The target is an acyl dehydratase from Hoeflea: MKIELSATWTPSQQEFDLFARISGDDNPIHVDPDFSARTAFGRTVSHGMLIYTKLWGLLIASHPEIRQMGQTMMFPNPCYTGEPVELTVSGECPGTLSVRAARTADGAELLVGETEVA

The starting binder is a nanobody, numbered sequentially along its chain: QVQLQESGGGLVQPGGSLRLSCAASGFTSRISEMRWYRQAPGEEREFVAFIYNYDGSTNYADSVKGRFTISRDNGKNTLYLQMNSLKPEDTAVYFCVAIYGMYSASWGQGTQVTVSS

Predicted complex (target, then binder):
Amino acid sequence: MKIELSATWTPSQQEFDLFARISGDDNPIHVDPDFSARTAFGRTVSHGMLIYTKLWGLLIASHPEIRQMGQTMMFPNPCYTGEPVELTVSGECPGTLSVRAARTADGAELLVGETEVA
Amino acid sequence: QVQLQESGGGLVQPGGSLRLSCAASGFTSRISEMRWYRQAPGEEREFVAFIYNYDGSTNYADSVKGRFTISRDNGKNTLYLQMNSLKPEDTAVYFCVAIYGMYSASWGQGTQVTVSS
């Protein structure tokens, strides 16, 4: 079965805060604007796994029967609130799907990876 | 890792100009953003400007718009800050920053800019 999905996602601080609560990863770089303002990033950044959650959600919304067998991913660039992200999932099931998140303004990749599916 | 070295700071009269440079070395191919921050004595560090490497788009703090210009060379190994119409309020240590991963960034040591009559 050939899969080709895309969507645009604009990250919000509410999503970062919710993911921190659900995951238990409440590092202040994700949730504390005052702390984050003092870092090199100057503002809060997303968890890497929130980005993956958005990609997986895009897939499962269309194909709820699909099962993840394994995954690899890299997080090359920070994900900021208010800056739209293009999410793409493509490949074969059963097989390997390529997953990608990229900032629409400049094409910077926020997540690049593969997931094995059955 | 990315290493950064700033230069070009100094003493200048109000209304004058300076050009800061920031030389990057190490894993420079992974740098996606470069920034300038500044810190005046007794104050919090303040954002000045950034540039995205891929398309060269820029953003500036309101306090410096129209006076400062951020730029980089073709190799993206050197970041510049052209500072015109300098004011005493611009007196600070200026820091270069490179972002090269989701949570990975490097700071330069800083270069002093002093605007005084």
């Amino acid at each position: 079965m050939k899969i080709e999905l895309s969507a645009t996602w604009t990250p919000s601080q509410q999503e970062f805060d919710l993911f921190a609560r659900i995951s238990g990863d409440d590092n202040p770089i994700h949730v504390d604007p005052d702390f984050s303002a003092r870092t090199a990033f100057g503002r809060t950044v997303s968890h890497g796994m929130l980005i993956y959650t958005k990609l997986w959600g895009l897939l499962i919304a269309s194909h709820p029967e699909i099962r993840q067998m394994g995954q690899t991913m890299m997080f090359p660039n920070p994900c900021y609130t208010g800056e739209p992200v293009e999410l793409t999932v493509s490949g074969e099931c059963p097989g390997t799907l390529s997953v990608r998140a990229a900032r629409t303004a400049d094409g910077a990749e926020l997540l690049v990876g593969e997931t094995e599916v059955a | 890792q990315v290493q950064l070295q700033e230069s070009g700071g100094g003493l200048v009269q109000p209304g004058g100009s300076l050009r800061l440079s920031c030389a990057a070395s190490g894993f420079t191919s992974r740098i996606s953003e470069m920034r300038w921050y500044r810190q005046a004595p007794g104050e919090e560090r303040e954002f000045v400007a950034f540039i995205y490497n891929y398309d060269g788009s820029t953003n500036y703090a309101d306090s410096v718009k129209g006076r400062f210009t951020i730029s980089r060379d073709n190799g993206k190994n050197t970041l510049y800050l052209q500072m015109n119409s300098l004011k005493p309020e611009d007196t600070a240590v200026y820091f270069c920053v490179a972002i090269y991963g989701m949570y990975s960034a490097s700071w330069g040591q800083g270069t002093q800019v002093t605007v005084s009559s």

None of these binders was made or assayed, so every structure and outcome below is computed rather than measured.

## Y52→W and Y103→R

The first mutant combined Y52→W in CDR2 with Y103→R in CDR3. Its predicted binding was judged far worse than that of its parent, the starting design, and it could not be placed reliably on the target.

In the parent, Y52 hydrogen-bonded to the target's E83 and lay against its R103 and D106. The binder's Y103 rested on the target's H30 and V45 and hydrogen-bonded to the backbone of S46 and G48. Tryptophan lacks tyrosine's hydroxyl and arginine trades a ring for a charge, so either replacement could have been responsible.

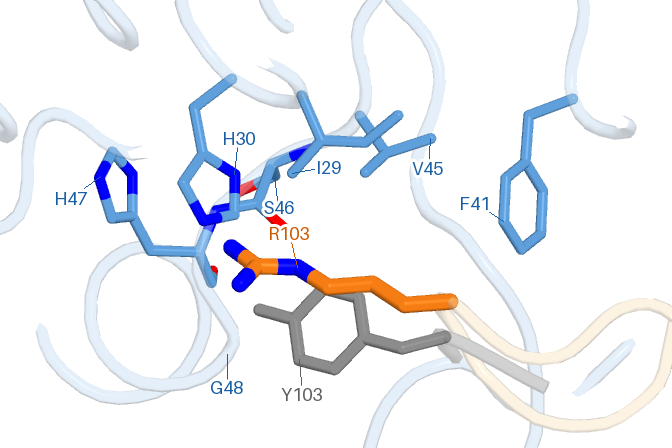
Y103→R laid onto the parent's pose near target H30, V45, S46 and G48, with the old side chain gray, the new one orange and target residues blue. Throughout, dashed lines are the polar contacts of just the one model drawn; some don't hold up in repeat predictions, and the text doesn't count them.

## Y52→L and G101→D

The predicted outcome of Y52→L with G101→D was a large loss of binding, with no dependable pose.

Leucine could not supply Y52's hydrogen bond to the target's E83. G101, in CDR3, had only grazed the target's F41 and the stretch from F75 to P78. Aspartate brought a charge to that largely nonpolar surface, which may have added to the cost.

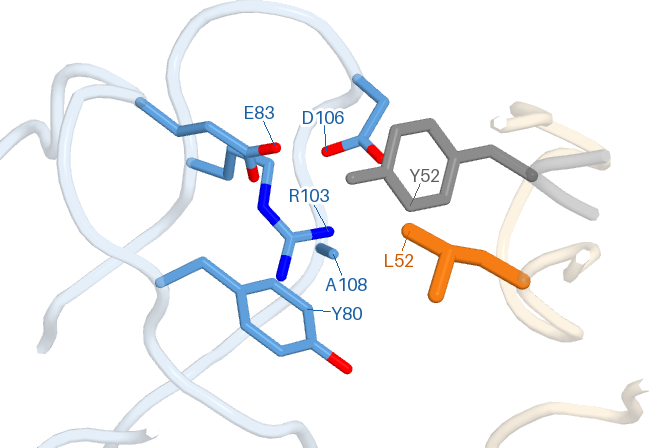
Y52→L beside target Y80, E83, R103 and D106.

## S32→P and A105→L

With S32→P and A105→L installed, the nanobody was predicted to be a far inferior binder, and its position on the target was uncertain.

S32, in CDR1, had hydrogen-bonded to the target's N77, while the binder's A105, in CDR3, sat at the fringe of the target's A40 and F41. Proline restricts the backbone and leucine needs more room than alanine, so a distorted loop and crowding were both plausible.

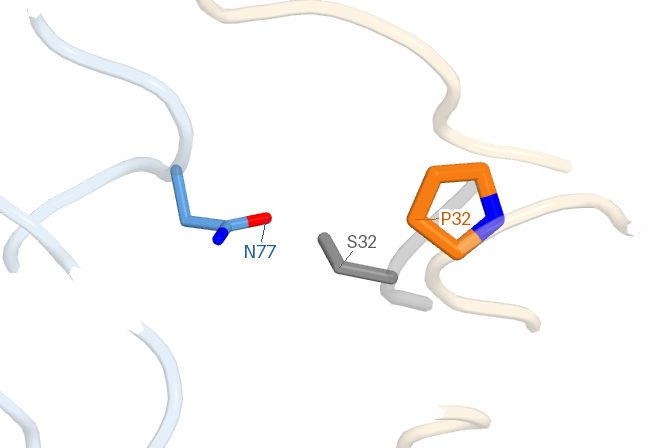
S32→P next to target N77.

## E33→V and G101→A

When E33→V and G101→A were introduced, predicted binding weakened sharply and no convincing complex emerged.

E33, in CDR1, had lain against the target's Y80, hydrogen-bonded to it and formed a salt bridge with the target's R103. Valine could provide neither polar interaction. Alanine added only a methyl group at 101, though even that can matter if a loop relies on glycine's flexibility.

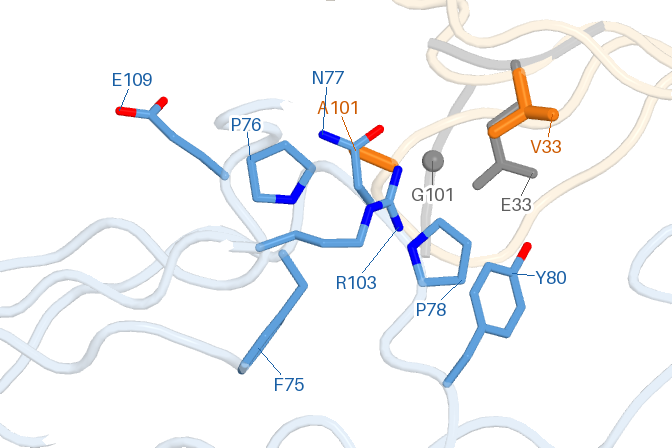
E33→V and G101→A laid onto the parent's pose near target F75 to P78, Y80 and R103.

## S32→T and Y52→Q

The mutant carrying S32→T and Y52→Q was compared with the parent. Its predicted binding was far worse, and its pose was unreliable.

Threonine kept the hydroxyl that serine had offered the target's N77, but added a branch beside the backbone. Glutamine can hydrogen-bond, yet it lacks the flat ring that Y52 had laid against the target's R103 and D106. Keeping both positions polar was apparently not enough.

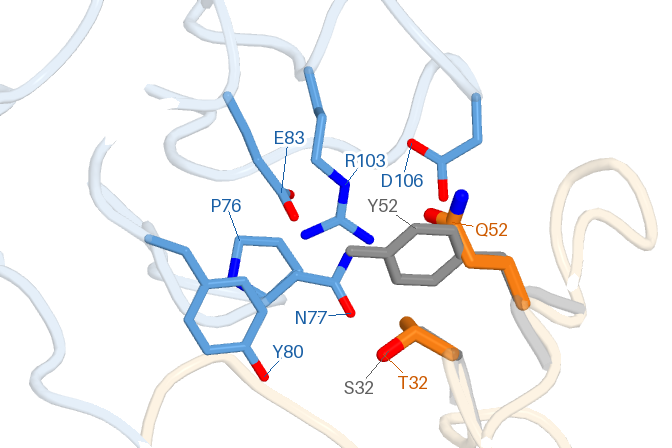
Y52→Q and S32→T laid onto the parent's pose near target N77, E83, R103 and D106.

## R35→L and Y54→S

The computed result of R35→L with Y54→S was a steep drop in binding, leaving no trustworthy pose.

R35, in CDR1, had hydrogen-bonded to the target's Y80 and to the backbone of A40 and F41, while also leaning on F41. Leucine's side chain could make none of those hydrogen bonds. In CDR2, serine removed the ring with which Y54 had covered the target's D106. The two losses could not be weighed separately.

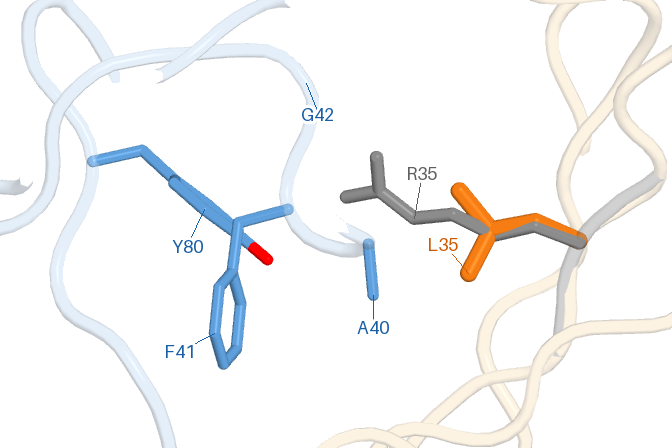
R35→L laid onto the parent's pose beside target A40, F41, G42 and Y80.

## M102→F and Y103→F

With M102→F and Y103→F in CDR3, the mutant was expected to be a much poorer binder, and it found no well-defined position on the target.

M102 had nestled against the target's G48 and F75, with a backbone-to-backbone hydrogen bond to F75. A rigid ring might fit badly where flexible methionine had lain. At 103, phenylalanine kept the ring but dropped the hydroxyl, the likely partner for the target backbone at S46 and G48.

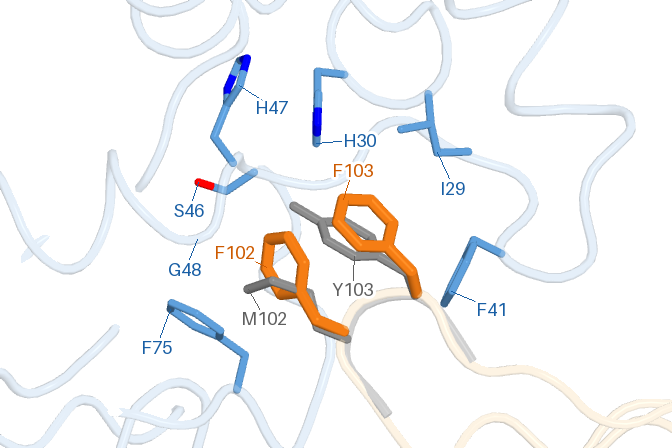
M102→F and Y103→F near target H30, F41, S46, G48 and F75.

## Y52→Q and M102→L

Once Y52→Q and M102→L were introduced, modelled binding fell a long way and the pose became uncertain.

Glutamine again removed the ring beside the target's R103 and D106. Leucine preserved the hydrophobic character of 102, but its branched shape may have suited the target's G48 and F75 less well. Since Y52→Q had already appeared in a poorly rated pair, this said little about leucine itself.

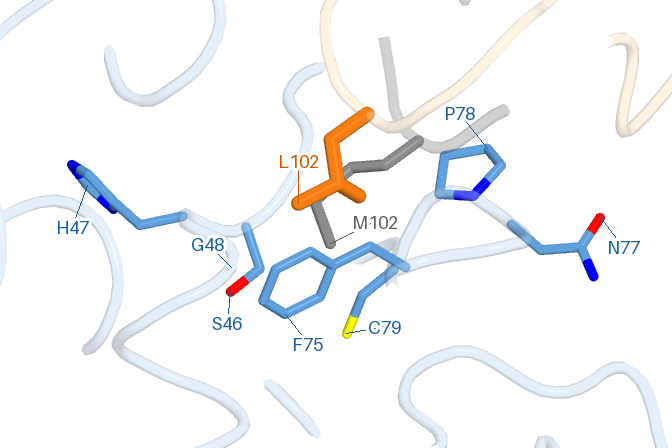
M102→L beside target G48, F75, N77 and P78.

## E33→S and I99→V

The E33→S, I99→V mutant was set against the parent. Its predicted binding was judged far worse, with no credible placement.

Serine is uncharged and shorter than glutamate, so it could not keep the salt bridge to the target's R103 and might not reach Y80. I99, in CDR3, had pressed against the target's F41 and P78. Valine, one carbon smaller, may have left a gap there.

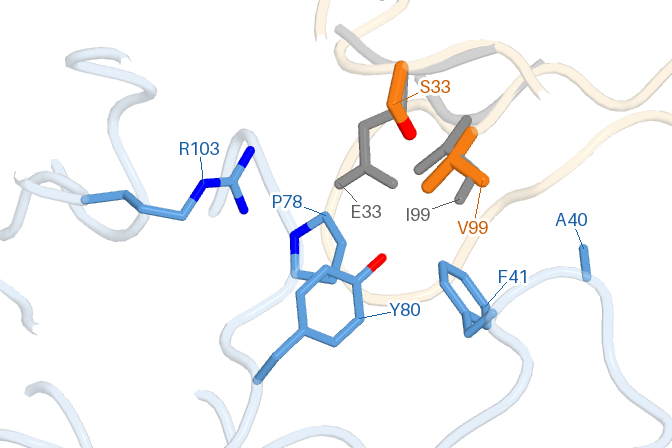
E33→S and I99→V laid onto the parent's pose near target F41, P78, Y80 and R103.

## I99→V and Y103→F

The predicted outcome of I99→V with Y103→F was a large loss of binding, and the complex could not be modelled with confidence.

These conservative replacements removed just a methyl group near the target's F41 and P78 and a hydroxyl near its S46 and G48. The result suggested that CDR3 depended on a close fit at one or both sites.

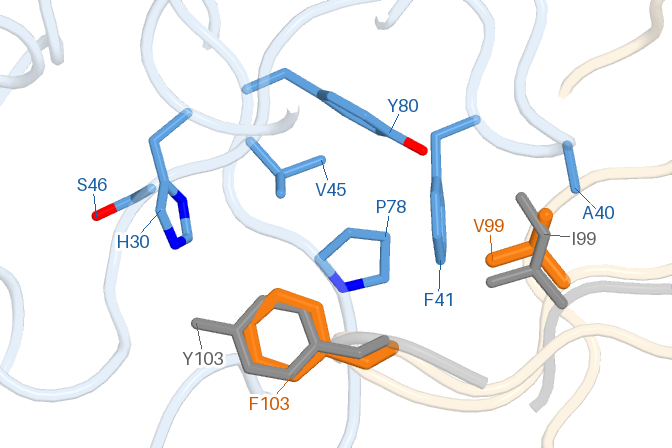
Y103→F and I99→V near target H30, F41, V45, S46 and P78.

## D55→N

With D55→N installed in CDR2, the nanobody was predicted to be a superior binder, and this mutant became the parent.

D55 had lain against the target's D106, putting two negative charges side by side. Asparagine kept that contact and added a hydrogen bond to the backbone of the target's A105. Its neutral amide probably helped both by easing repulsion and by supplying a hydrogen-bond donor.

Elsewhere, M102 gained contact with the target's N77 but lost its backbone bond to F75, and R35 came close to the target's like-charged R43. The predicted gain came despite those last two shifts.

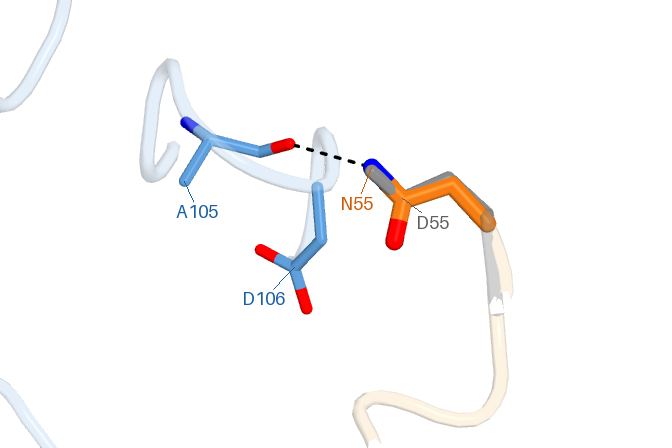
D55→N beside target A105 and D106.

## E33→S and Y103→F

When E33→S and Y103→F were introduced into the new parent, predicted binding weakened greatly and no reliable pose remained.

In this parent, E33 still engaged the target's Y80 and R103, while the binder's Y103 touched H30 and V45 and hydrogen-bonded to the backbone of S46. The pair stripped polar groups from both sites, and N55 evidently could not compensate.

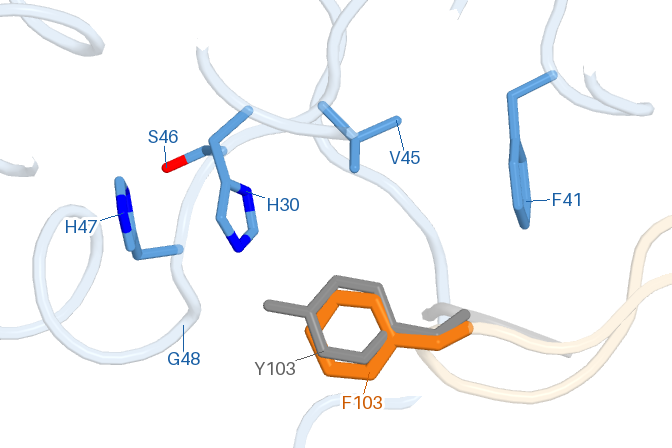
Y103→F laid onto the parent's pose near target H30, V45, S46 and G48.

## S32→E and Y103→F

The mutant with S32→E and Y103→F was assessed against the parent. Its computed binding was far worse, and its placement was doubtful.

Glutamate put a longer, charged side chain where S32 had hydrogen-bonded to the target's N77. Y103→F had now fared badly alongside several different partners, which cast suspicion on the missing hydroxyl, although that replacement had not been tried alone.

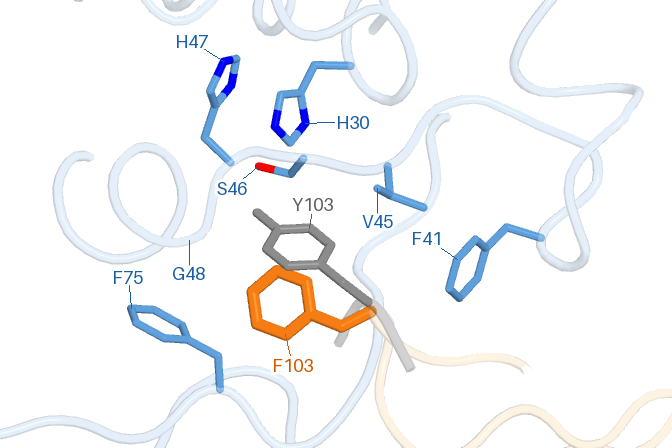
Y103→F laid onto the parent's pose among target H30, F41, V45, S46 and F75.

## S32→G and M34→S

The predicted outcome of S32→G with M34→S, both in CDR1, was a gain in binding. Both replacements were carried forward in the new parent.

Glycine gave up the hydrogen bond to the target's N77 and only brushed that residue. Neither methionine nor serine at 34 made steady contact with the target. Elsewhere, M102 regained its backbone bond to F75, and Y54 shifted from the target's D106 to its A108. E33 lost its salt bridge to the target's R103, and R35 lost its hydrogen bond to Y80.

These contacts did not clearly explain the gain. The smaller residues may have let the loops settle differently, but neither could be credited alone.

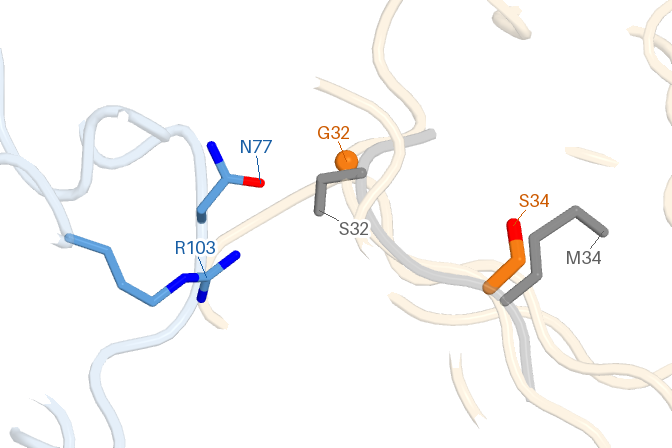
S32→G and M34→S, shown with target N77 and R103.

## G32→I and I99→V

With G32→I and I99→V installed, the mutant was predicted to be a far inferior binder, without a dependable pose.

Isoleucine placed a bulky, branched group where glycine had skimmed the target's N77, possibly limiting the freedom of CDR1. Valine again shortened the side chain facing the target's F41 and P78. Either change could have upset the fit.

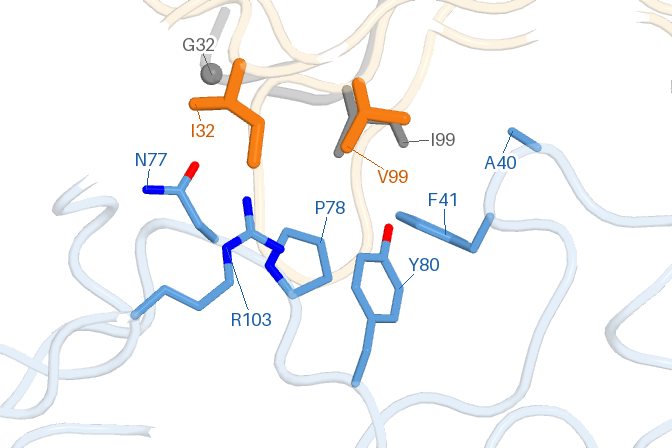
I99→V and G32→I near target F41, N77, P78 and Y80.

## G101→M

When G101→M was introduced alone, predicted binding weakened, and the parent was kept.

Like glycine, methionine made only glancing contact with the target's F41 and F75 to P78, so its extra bulk bought no real packing. The binder's Y103 gained a hydrogen bond to the backbone of the target's S46, and the contacts therefore did not account for the loss. One possibility was that CDR3 needed a backbone shape that glycine adopts most easily.

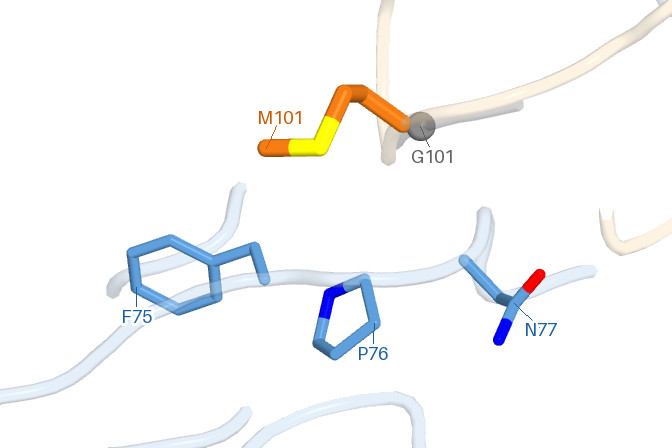
G101→M beside target F75, P76 and N77.

## G101→W and S104→Y

The G101→W, S104→Y mutant was compared with the parent. Its predicted binding was judged far worse, and it could not be positioned with any certainty.

Both original residues were small and only lightly in contact, G101 with the target's F41 and F75 to P78, and S104 with F41. Two large rings may have crowded or reshaped CDR3, in keeping with the poor showing of every mutant that replaced G101.

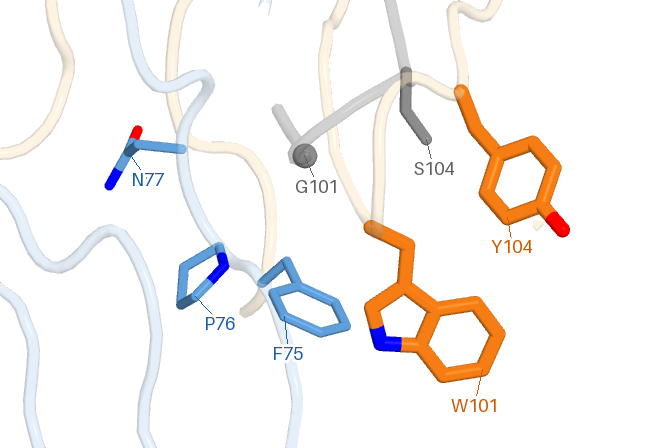
G101→W and S104→Y near target F75, P76 and N77.

## What the predictions favor

The best design carried S32→G, M34→S and D55→N. It was predicted to bind far better than the starting nanobody, with a confidently modelled interface.

Its sequence was: QVQLQESGGGLVQPGGSLRLSCAASGFTSRIGESRWYRQAPGEEREFVAFIYNYNGSTNYADSVKGRFTISRDNGKNTLYLQMNSLKPEDTAVYFCVAIYGMYSASWGQGTQVTVSS

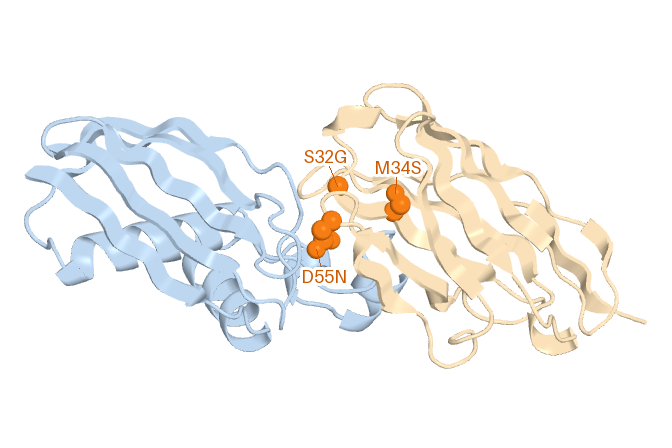
The final complex, with the target pale blue, the binder pale orange and the side chains that differ from the start as orange spheres.

In CDR3, the predictions favored keeping isoleucine at 99 against the target's F41 and P78, and flexible methionine at 102 against G48 and F75, with its backbone bonded to F75. They also favored tyrosine at 103, offering a ring to the target's H30 and V45 and a hydrogen bond to the backbone of G48.

The target's loop around A40 called for both nonpolar cover and partners for its backbone. The binder's Y37, V97 and W107 covered A40, while its R35, Y37 and R45 hydrogen-bonded to the backbone of F41, A40 and R38, respectively. The binder's E33 kept its contact and hydrogen bond with the target's Y80, although its salt bridge proved dispensable in the model.

CDR2 contributed rings and polar groups. Y52 bonded to the target's E83 and lay against its R103 and D106, and Y54 bonded to N77 and touched A108. The clearest single lesson was at 55, where the predictions favored a neutral amide over an acid beside the target's D106.

The predictions also favored glycine at 101, and glycine at 32 paired with serine at 34. They argued against adding bulk at 101 or 32, removing the hydroxyl at 103, shortening I99, or replacing E33, R35, Y52 or M102. Apart from the one at 101, these warnings came entirely from paired replacements with uncertain poses, so they marked positions to treat cautiously without establishing the cost of each.